# Sequence edits at the interface of a minibinder for outer membrane protein A

The target was outer membrane protein A from Gammaproteobacteria, an abundant protein of the bacterial outer membrane; the sequence used may cover only one of its domains. The binder was a 79-residue minibinder. All structures were predicted, and all binding outcomes were estimated by computation from those predicted interfaces; none has been measured.

Target sequence: MLRAPAPAPEVQTKHFTLKSDVLFNFNKATLKPEGQAALDQLYSQLSNLDPKDGSVVVLGYTDRIGSDAYNQGLSERRAQSVVDYLISKGIPADKISARGMGESNPVTGNTCDNVKQRAALIDCLAPDRRVEIEVKGIKDVVTQPQA

Starting design: NYVFEVEFQALSERDTRFAERLKREARREARRRGIEGFRVFESDNRVAFSIEVESEEQRRKAEELARLIRRRIERYKRQ

The two are predicted to dock like this:
């Protein structure tokens, strides 16, 4: 029997979802003040990011009706704007990155499949128009293991 | 239950400014004409104008507004 390795330090993974309509204006990648405020609140939960093993990935998503090449480019620029903002708040640039995910992983699944009117479909698919932020390596702030 | 839809896709900052003007103008016209069921929906760079009405009187008004919006878009694209 192999000897069990020493317990690894406890790290946490957190996932955040922000609606694109909250973060950005129509056809823009510049953050709205409301979007900055939402990211400020999110950033307060990242203050203990492990400088060694911590990482942040910002994922931009579209709905399936915005899946053309222009919209994928817009979602990538939007994810980058979020990254740039979080860097300005203090996240090290080498620990954070942006990815455009296009229409993959729809939150709505098939629940909008029977919606025939274009306007109603846009409204139904709103949850898919989002930015997800995946954070790994957050350490507990209150308790530290003794060395 | 009559439904009229018009859609515009913005592919530039100039298009974005036009879309913002178009939304304001369409809302004003819908209100002035007493059209019920006028709504604006936005995806990332697409705006949809939806007019859903139930009476024949409202249908005529809705059709006229939809035509006005379509013509504004066509005129803009020719410039």

In the starting model, binder strand 1 lay beside the target's Gln117 to Ala119, with Glu7 forming a salt bridge with target Arg118. Ala10, at the strand's end, and Thr16, on helix 1, met target Phe26 and Asn27. Across strand 2, Phe41 covered target Ala119, Ile122 and Asp123. The loop from Ser43 to Asn45 reached target Asp63, Tyr70, Asn71 and Arg78, and strand 3 ran back past target Phe26 and Ala119. Each mutant below was compared with the best design so far and replaced it only if it was a better predicted binder.

## E7K

The E7K edit was predicted to diminish binding strongly. Glu7, on strand 1, had paired its negative charge with target Arg118. Lys7 still lay against that arginine, but now with a positive charge facing a positive charge. Repulsion in place of a salt bridge is the likely reason for the loss.

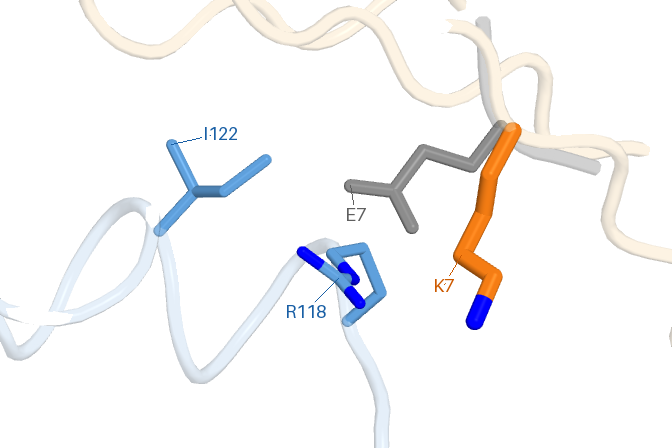
Close-up of E7K beside target Arg118 and Ile122, with the old side chain in gray, the new one in orange and the target's residues in blue. In every panel, a dashed line is a polar contact in that particular model; a bond that most other predictions lack is treated as absent in the text.

## F41Y

F41Y left predicted binding about the same, so the starting design remained the best design so far. On strand 2, Phe41 rested against target Ala119, Ile122 and Asp123, and Tyr41 kept all three contacts. Both side chains are aromatic and similar in size, which probably explains the near-neutral result.

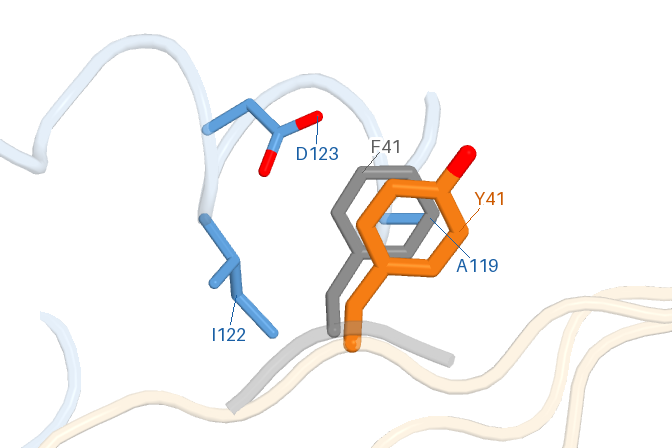
Close-up of F41Y over target Ala119, Ile122 and Asp123.

## T16M

The predicted effect of T16M was negative, and large. Thr16, on helix 1, had made a hydrogen bond to target Asn27. Met16 touched Asn27 and Lys28 but made no such bond, and binder Glu13 lost its salt bridge with target Lys28. A longer, nonpolar side chain was probably a poor replacement for a small polar one beside Asn27.

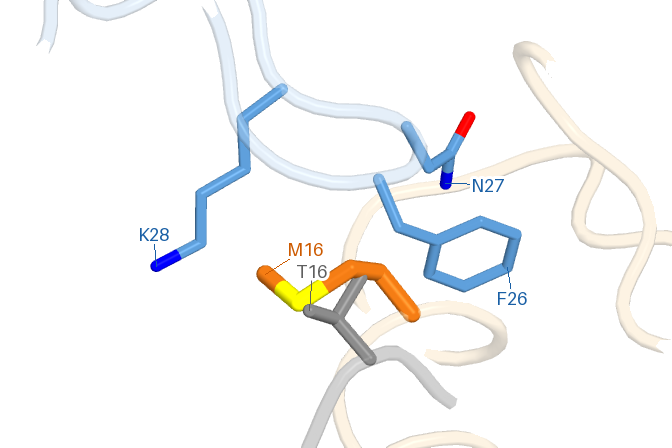
Close-up of T16M near target Phe26, Asn27 and Lys28.

## N45T

The N45T mutant was a poorer predicted binder. In the loop between strands 2 and 3, Asn45 had touched target Asn27 and Tyr70 and hydrogen-bonded to target Asn71. Thr45 kept only Tyr70. The shorter side chain probably could not span the same group of residues. Nearby, binder Ser43 also lost its hydrogen bond to target Asp63.

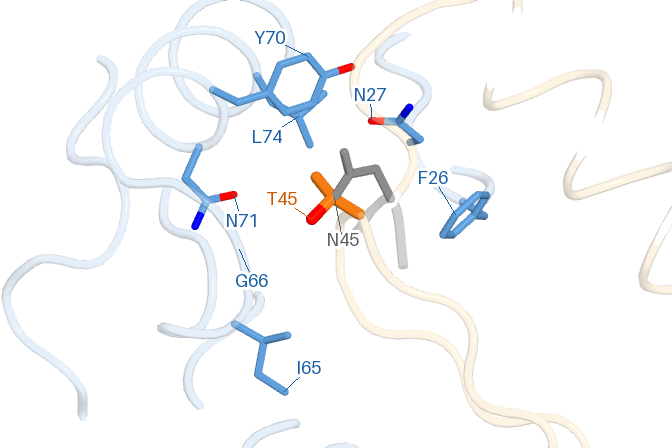
Close-up of N45T, with target Phe26, Asn27, Ile65, Gly66, Tyr70, Asn71 and Leu74 drawn.

## E7D with E13R

Together, E7D and E13R were predicted to diminish binding, though not drastically. Asp7 preserved the salt bridge with target Arg118. On helix 1, Glu13 had bridged to target Lys28, whereas Arg13 made no steady contact with the target. A positive charge is an unlikely partner for Lys28, which may have contributed, but the two edits were not separated and neither can be blamed alone.

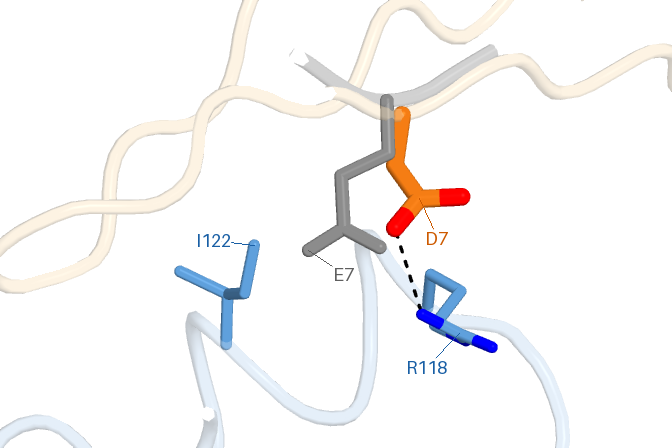
Close-up of E7D beside target Arg118 and Ile122.

## A10V with D44E

This double mutant, carrying A10V and D44E, was a far poorer predicted binder. Ala10 had sat against target Phe26 and Asn27, while Asp44 had formed a salt bridge with target Arg78 and a backbone hydrogen bond with target Asn27. With both edits in place, the binder no longer settled into a trustworthy position, so there were no reliable new contacts to interpret. Both edits enlarge a side chain, but the pair alone cannot show which mattered.

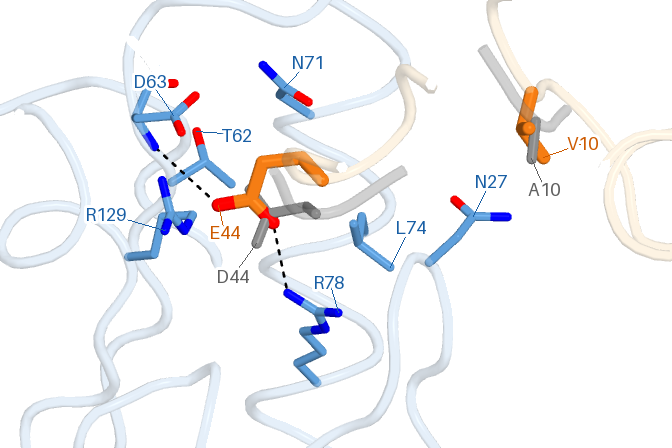
Close-up of D44E and A10V, with target Asn27, Thr62, Asp63, Asn71, Leu74, Arg78 and Arg129 drawn.

## A10V

On its own, A10V was also predicted to diminish binding by a large margin. Val10 still touched target Phe26 and Asn27, yet binder Ala19 lost its contact with Phe26 and binder Asn45 its contact with Asn27. The extra bulk probably disturbed a close fit. This edit was therefore damaging without D44E, whose own effect remained open.

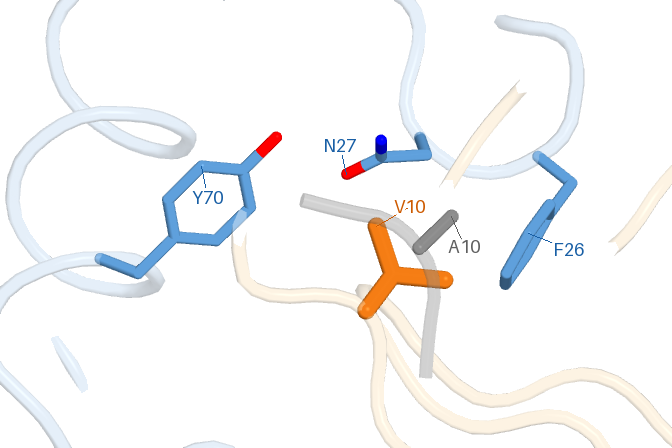
Close-up of A10V against target Phe26, Asn27 and Tyr70.

## T16F

T16F had a strongly negative predicted effect. Phe16 reached more of the target than Thr16 had, touching Phe26, Asn27 and Lys28, but the hydrogen bond to Asn27 was gone. As with methionine at this position, added nonpolar surface apparently did not make up for the lost polar contact.

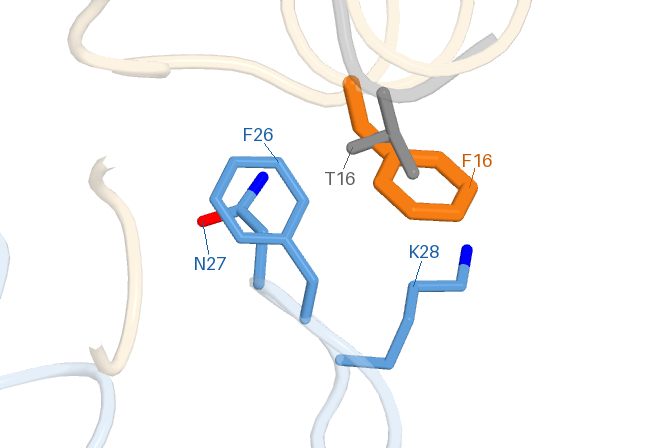
Close-up of T16F near target Phe26, Asn27 and Lys28.

## E42R

Predicted binding fell sharply with E42R. Glu42, on strand 2, had rested on target Phe26 while its backbone hydrogen-bonded to target Arg129. Arg42 stayed on Phe26 but lost the backbone bond, and neighboring Ser43 lost its contacts with target Asp63 and Ile122. Placing a positive charge close to Arg129 may have been unfavorable.

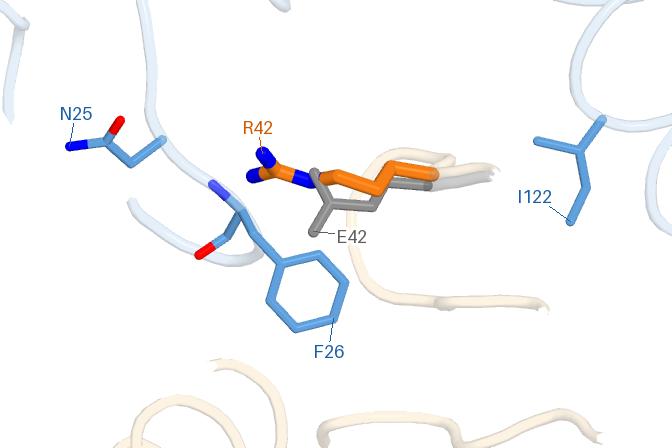
Close-up of E42R, with target Asn25, Phe26 and Ile122 drawn.

## S43K

The S43K mutant was a much poorer predicted binder. Ser43 had hydrogen-bonded to target Asp63 and touched target Ile122. Lys43 carries a charge opposite to that of Asp63, yet the model gave no dependable placement for the mutant. The lysine may simply have been too large for the space serine occupied, though without reliable contacts this stays uncertain.

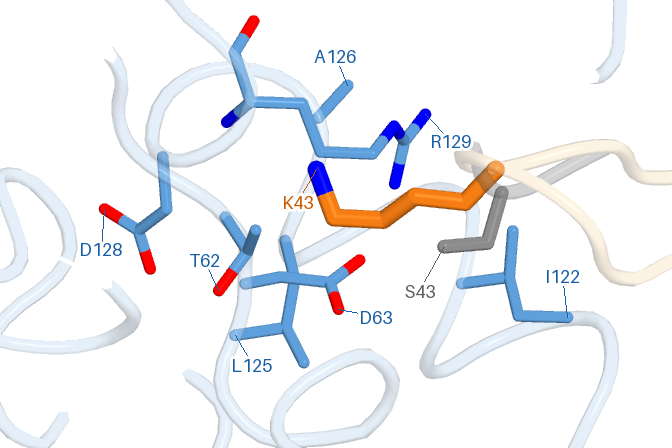
Close-up of S43K laid onto the earlier design's pose, with target Thr62, Asp63, Ile122, Leu125, Ala126, Asp128 and Arg129 drawn.

## A10L

A10L was predicted to diminish binding strongly. Leucine is larger still than valine, and here the binder lost its well-defined position altogether, leaving no new contacts to read. The result is consistent with limited room for a side chain beside target Phe26 and Asn27.

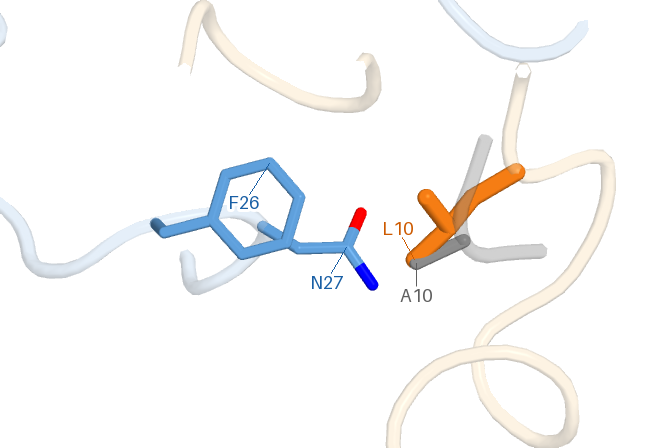
Close-up of A10L near target Phe26 and Asn27.

## N45Q

For N45Q the predicted effect was negative and large. Gln45 kept the hydrogen bond to target Asn71, and its side chain gained another to the backbone of target Ser67, along with contacts to Gly66. It lost target Asn27, however, as did binder Ala10, and binder Ser43 no longer bonded to Asp63. The longer side chain probably shifted the loop's contacts away from Asn27.

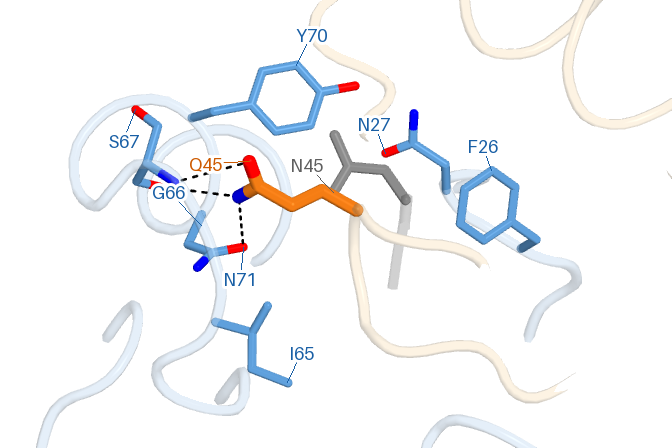
Close-up of N45Q, with target Phe26, Asn27, Ile65, Gly66, Ser67, Tyr70 and Asn71 drawn.

## E20S with A48V

The combination of E20S and A48V was a better predicted binder, and both edits were carried forward. On helix 1, Glu20 had only grazed target Phe26, and Ser20 made no steady contact. On strand 3, Ala48 had touched target Ala119 alone, while Val48 covered Arg118, Ala119 and Ile122. The larger nonpolar surface of valine plausibly helped, but the edits were never tested apart.

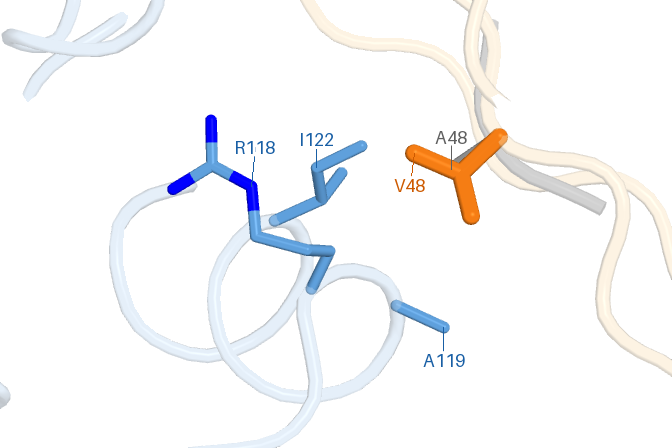
Close-up of A48V against target Arg118, Ala119 and Ile122.

## N45L

Introduced into the new best design so far, N45L was predicted to diminish binding markedly. Asn45 had touched target Asn27 and Tyr70; Leu45 moved onto Tyr70, Asn71 and Leu74 and left Asn27. A nonpolar side chain was probably a poor match for the polar Asn27, even with more contacts elsewhere.

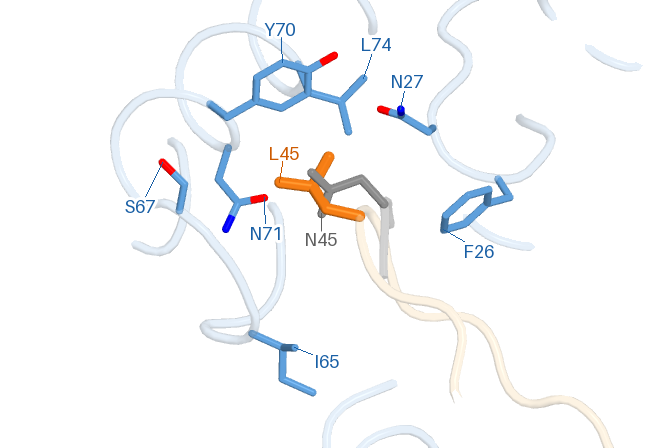
Close-up of N45L, with target Phe26, Asn27, Ile65, Ser67, Tyr70, Asn71 and Leu74 drawn.

## T16Y with D44E

T16Y and D44E together gave a far poorer predicted binder. Tyr16 touched target Phe26, Asn27 and Lys28 but lacked threonine's hydrogen bond to Asn27. Glu44 kept its backbone bond with Asn27, yet lost both the salt bridge with target Arg78 and the side-chain bond to the backbone of target Asp63. Lost polar contacts at both positions may explain the drop, without showing how much each edit contributed.

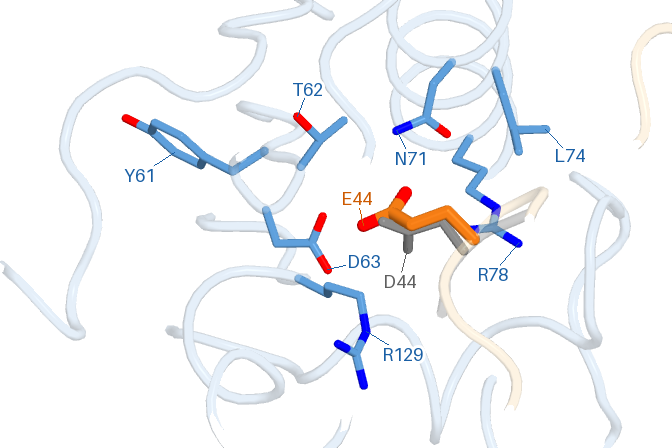
Close-up of D44E, with target Tyr61, Thr62, Asp63, Asn71, Leu74, Arg78 and Arg129 drawn.

## Q9E

Q9E was predicted to boost binding and joined E20S and A48V in the best design so far. Near the end of strand 1, Gln9 had only skimmed target Gly66 and Ser67. The side chain of Glu9 formed a hydrogen bond to the backbone of Ser67. That firmer polar contact is the likely source of the gain, which came despite the loss of a backbone bond between binder Ser12 and target Asn27.

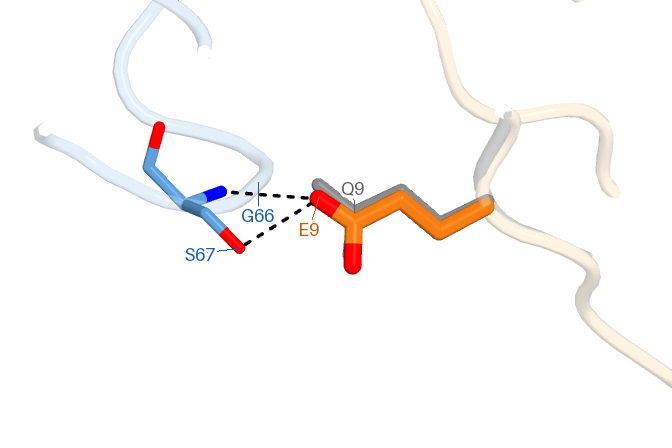
Close-up of Q9E beside target Gly66 and Ser67.

## A10G

The A10G mutant suffered a large predicted loss of binding. Ala10 had touched target Phe26 and Asn27 and bonded to Asn27 through its backbone; with Gly10 the model found no reliable arrangement. Glycine removes the small methyl group and adds flexibility, either of which could have hurt.

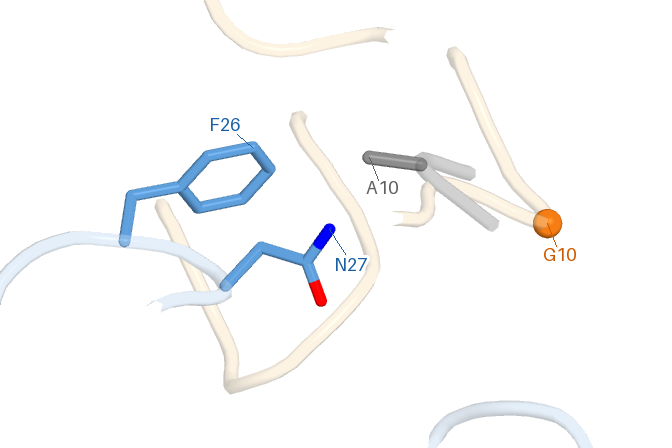
Close-up of A10G laid onto the earlier design's pose, near target Phe26 and Asn27.

## S12L

The predicted effect of S12L was strongly negative. Ser12, in the loop before helix 1, had lain only at the edge of target Asn27 and Tyr70, and Leu12 did little more. Binder Ala10 lost its contact with Asn27, and Ser43 its bond to Asp63. A bulky nonpolar residue may have disturbed this loop, but the direct contacts do not explain so large a drop.

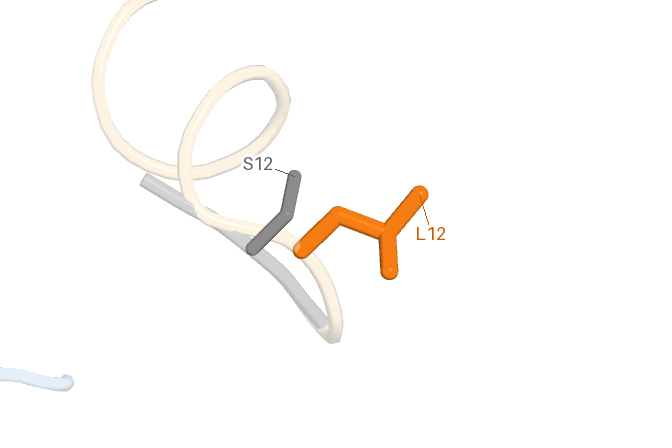
Close-up of S12L, where no target residue lies close enough to be drawn.

## R46M

R46M was a better predicted binder and was carried forward. On strand 3, Arg46 had rested on target Ile65 with its positive charge near that of target Arg118. Met46 kept the contact with Ile65 without the charge, so relief from repulsion is a plausible reason. Binder Glu9 also gained contact with target Gly66.

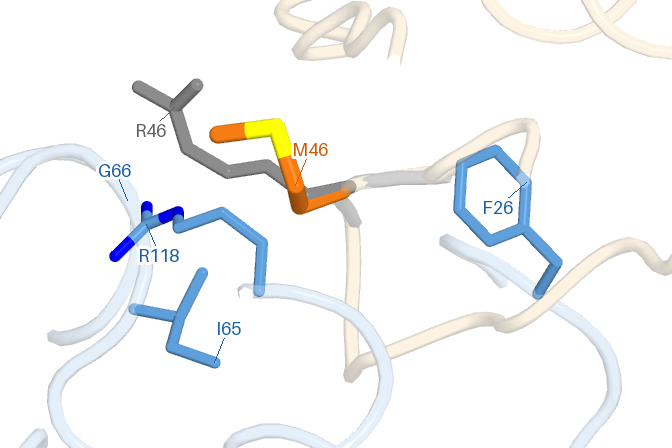
Close-up of R46M, with target Phe26, Ile65, Gly66 and Arg118 drawn.

## The overall best design

The R46M mutant was the overall best, combining E20S, A48V, Q9E and R46M. It was predicted to bind far better than the starting design, and its modelled interface was confident.

Final design: NYVFEVEFEALSERDTRFASRLKREARREARRRGIEGFRVFESDNMVVFSIEVESEEQRRKAEELARLIRRRIERYKRQ

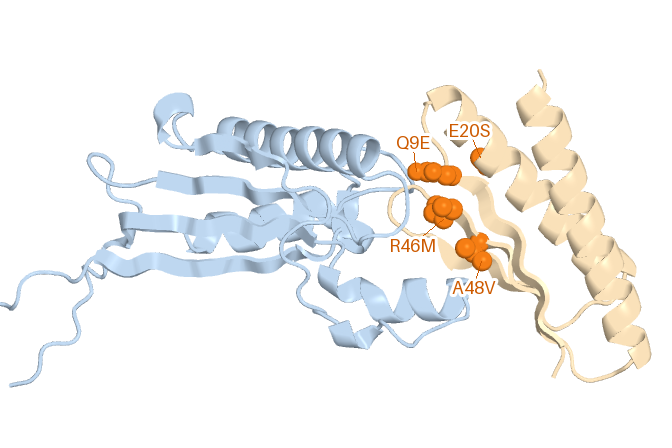
The whole final complex, with the target in pale blue, the binder in pale orange and the side chains that differ from the start as orange spheres.

## What this target wants from a binder

The predictions favor a small, closely fitted contact at target Phe26 and Asn27. Binder position 10 should stay alanine: glycine, valine and leucine were all much poorer. Position 16 favors threonine, which can hydrogen-bond to Asn27; methionine and phenylalanine failed alone, and tyrosine failed alongside D44E. Position 45 favors asparagine, since threonine, glutamine and leucine all lost contact with Asn27.

Around target Arg118, negative charge is favored and positive charge is best avoided. Glu7 supplies a salt bridge, while lysine there was strongly unfavorable. Methionine at position 46 suits Ile65 without bringing another positive charge near Arg118. Beside them, an aromatic residue at position 41 and probably valine at position 48 cover Ala119 and Ile122, although valine's benefit was seen only together with E20S.

At the target's loop from Asp63 to Ser67, Glu9 and a small, polar Ser43 are favored; lysine at position 43 was not tolerated. Arginine at position 42 and leucine at position 12 are also best avoided. Asp44 and Glu13 make sensible charge pairs with Arg78 and Lys28, but their replacements were tested only in combinations, so their individual importance remains unsettled.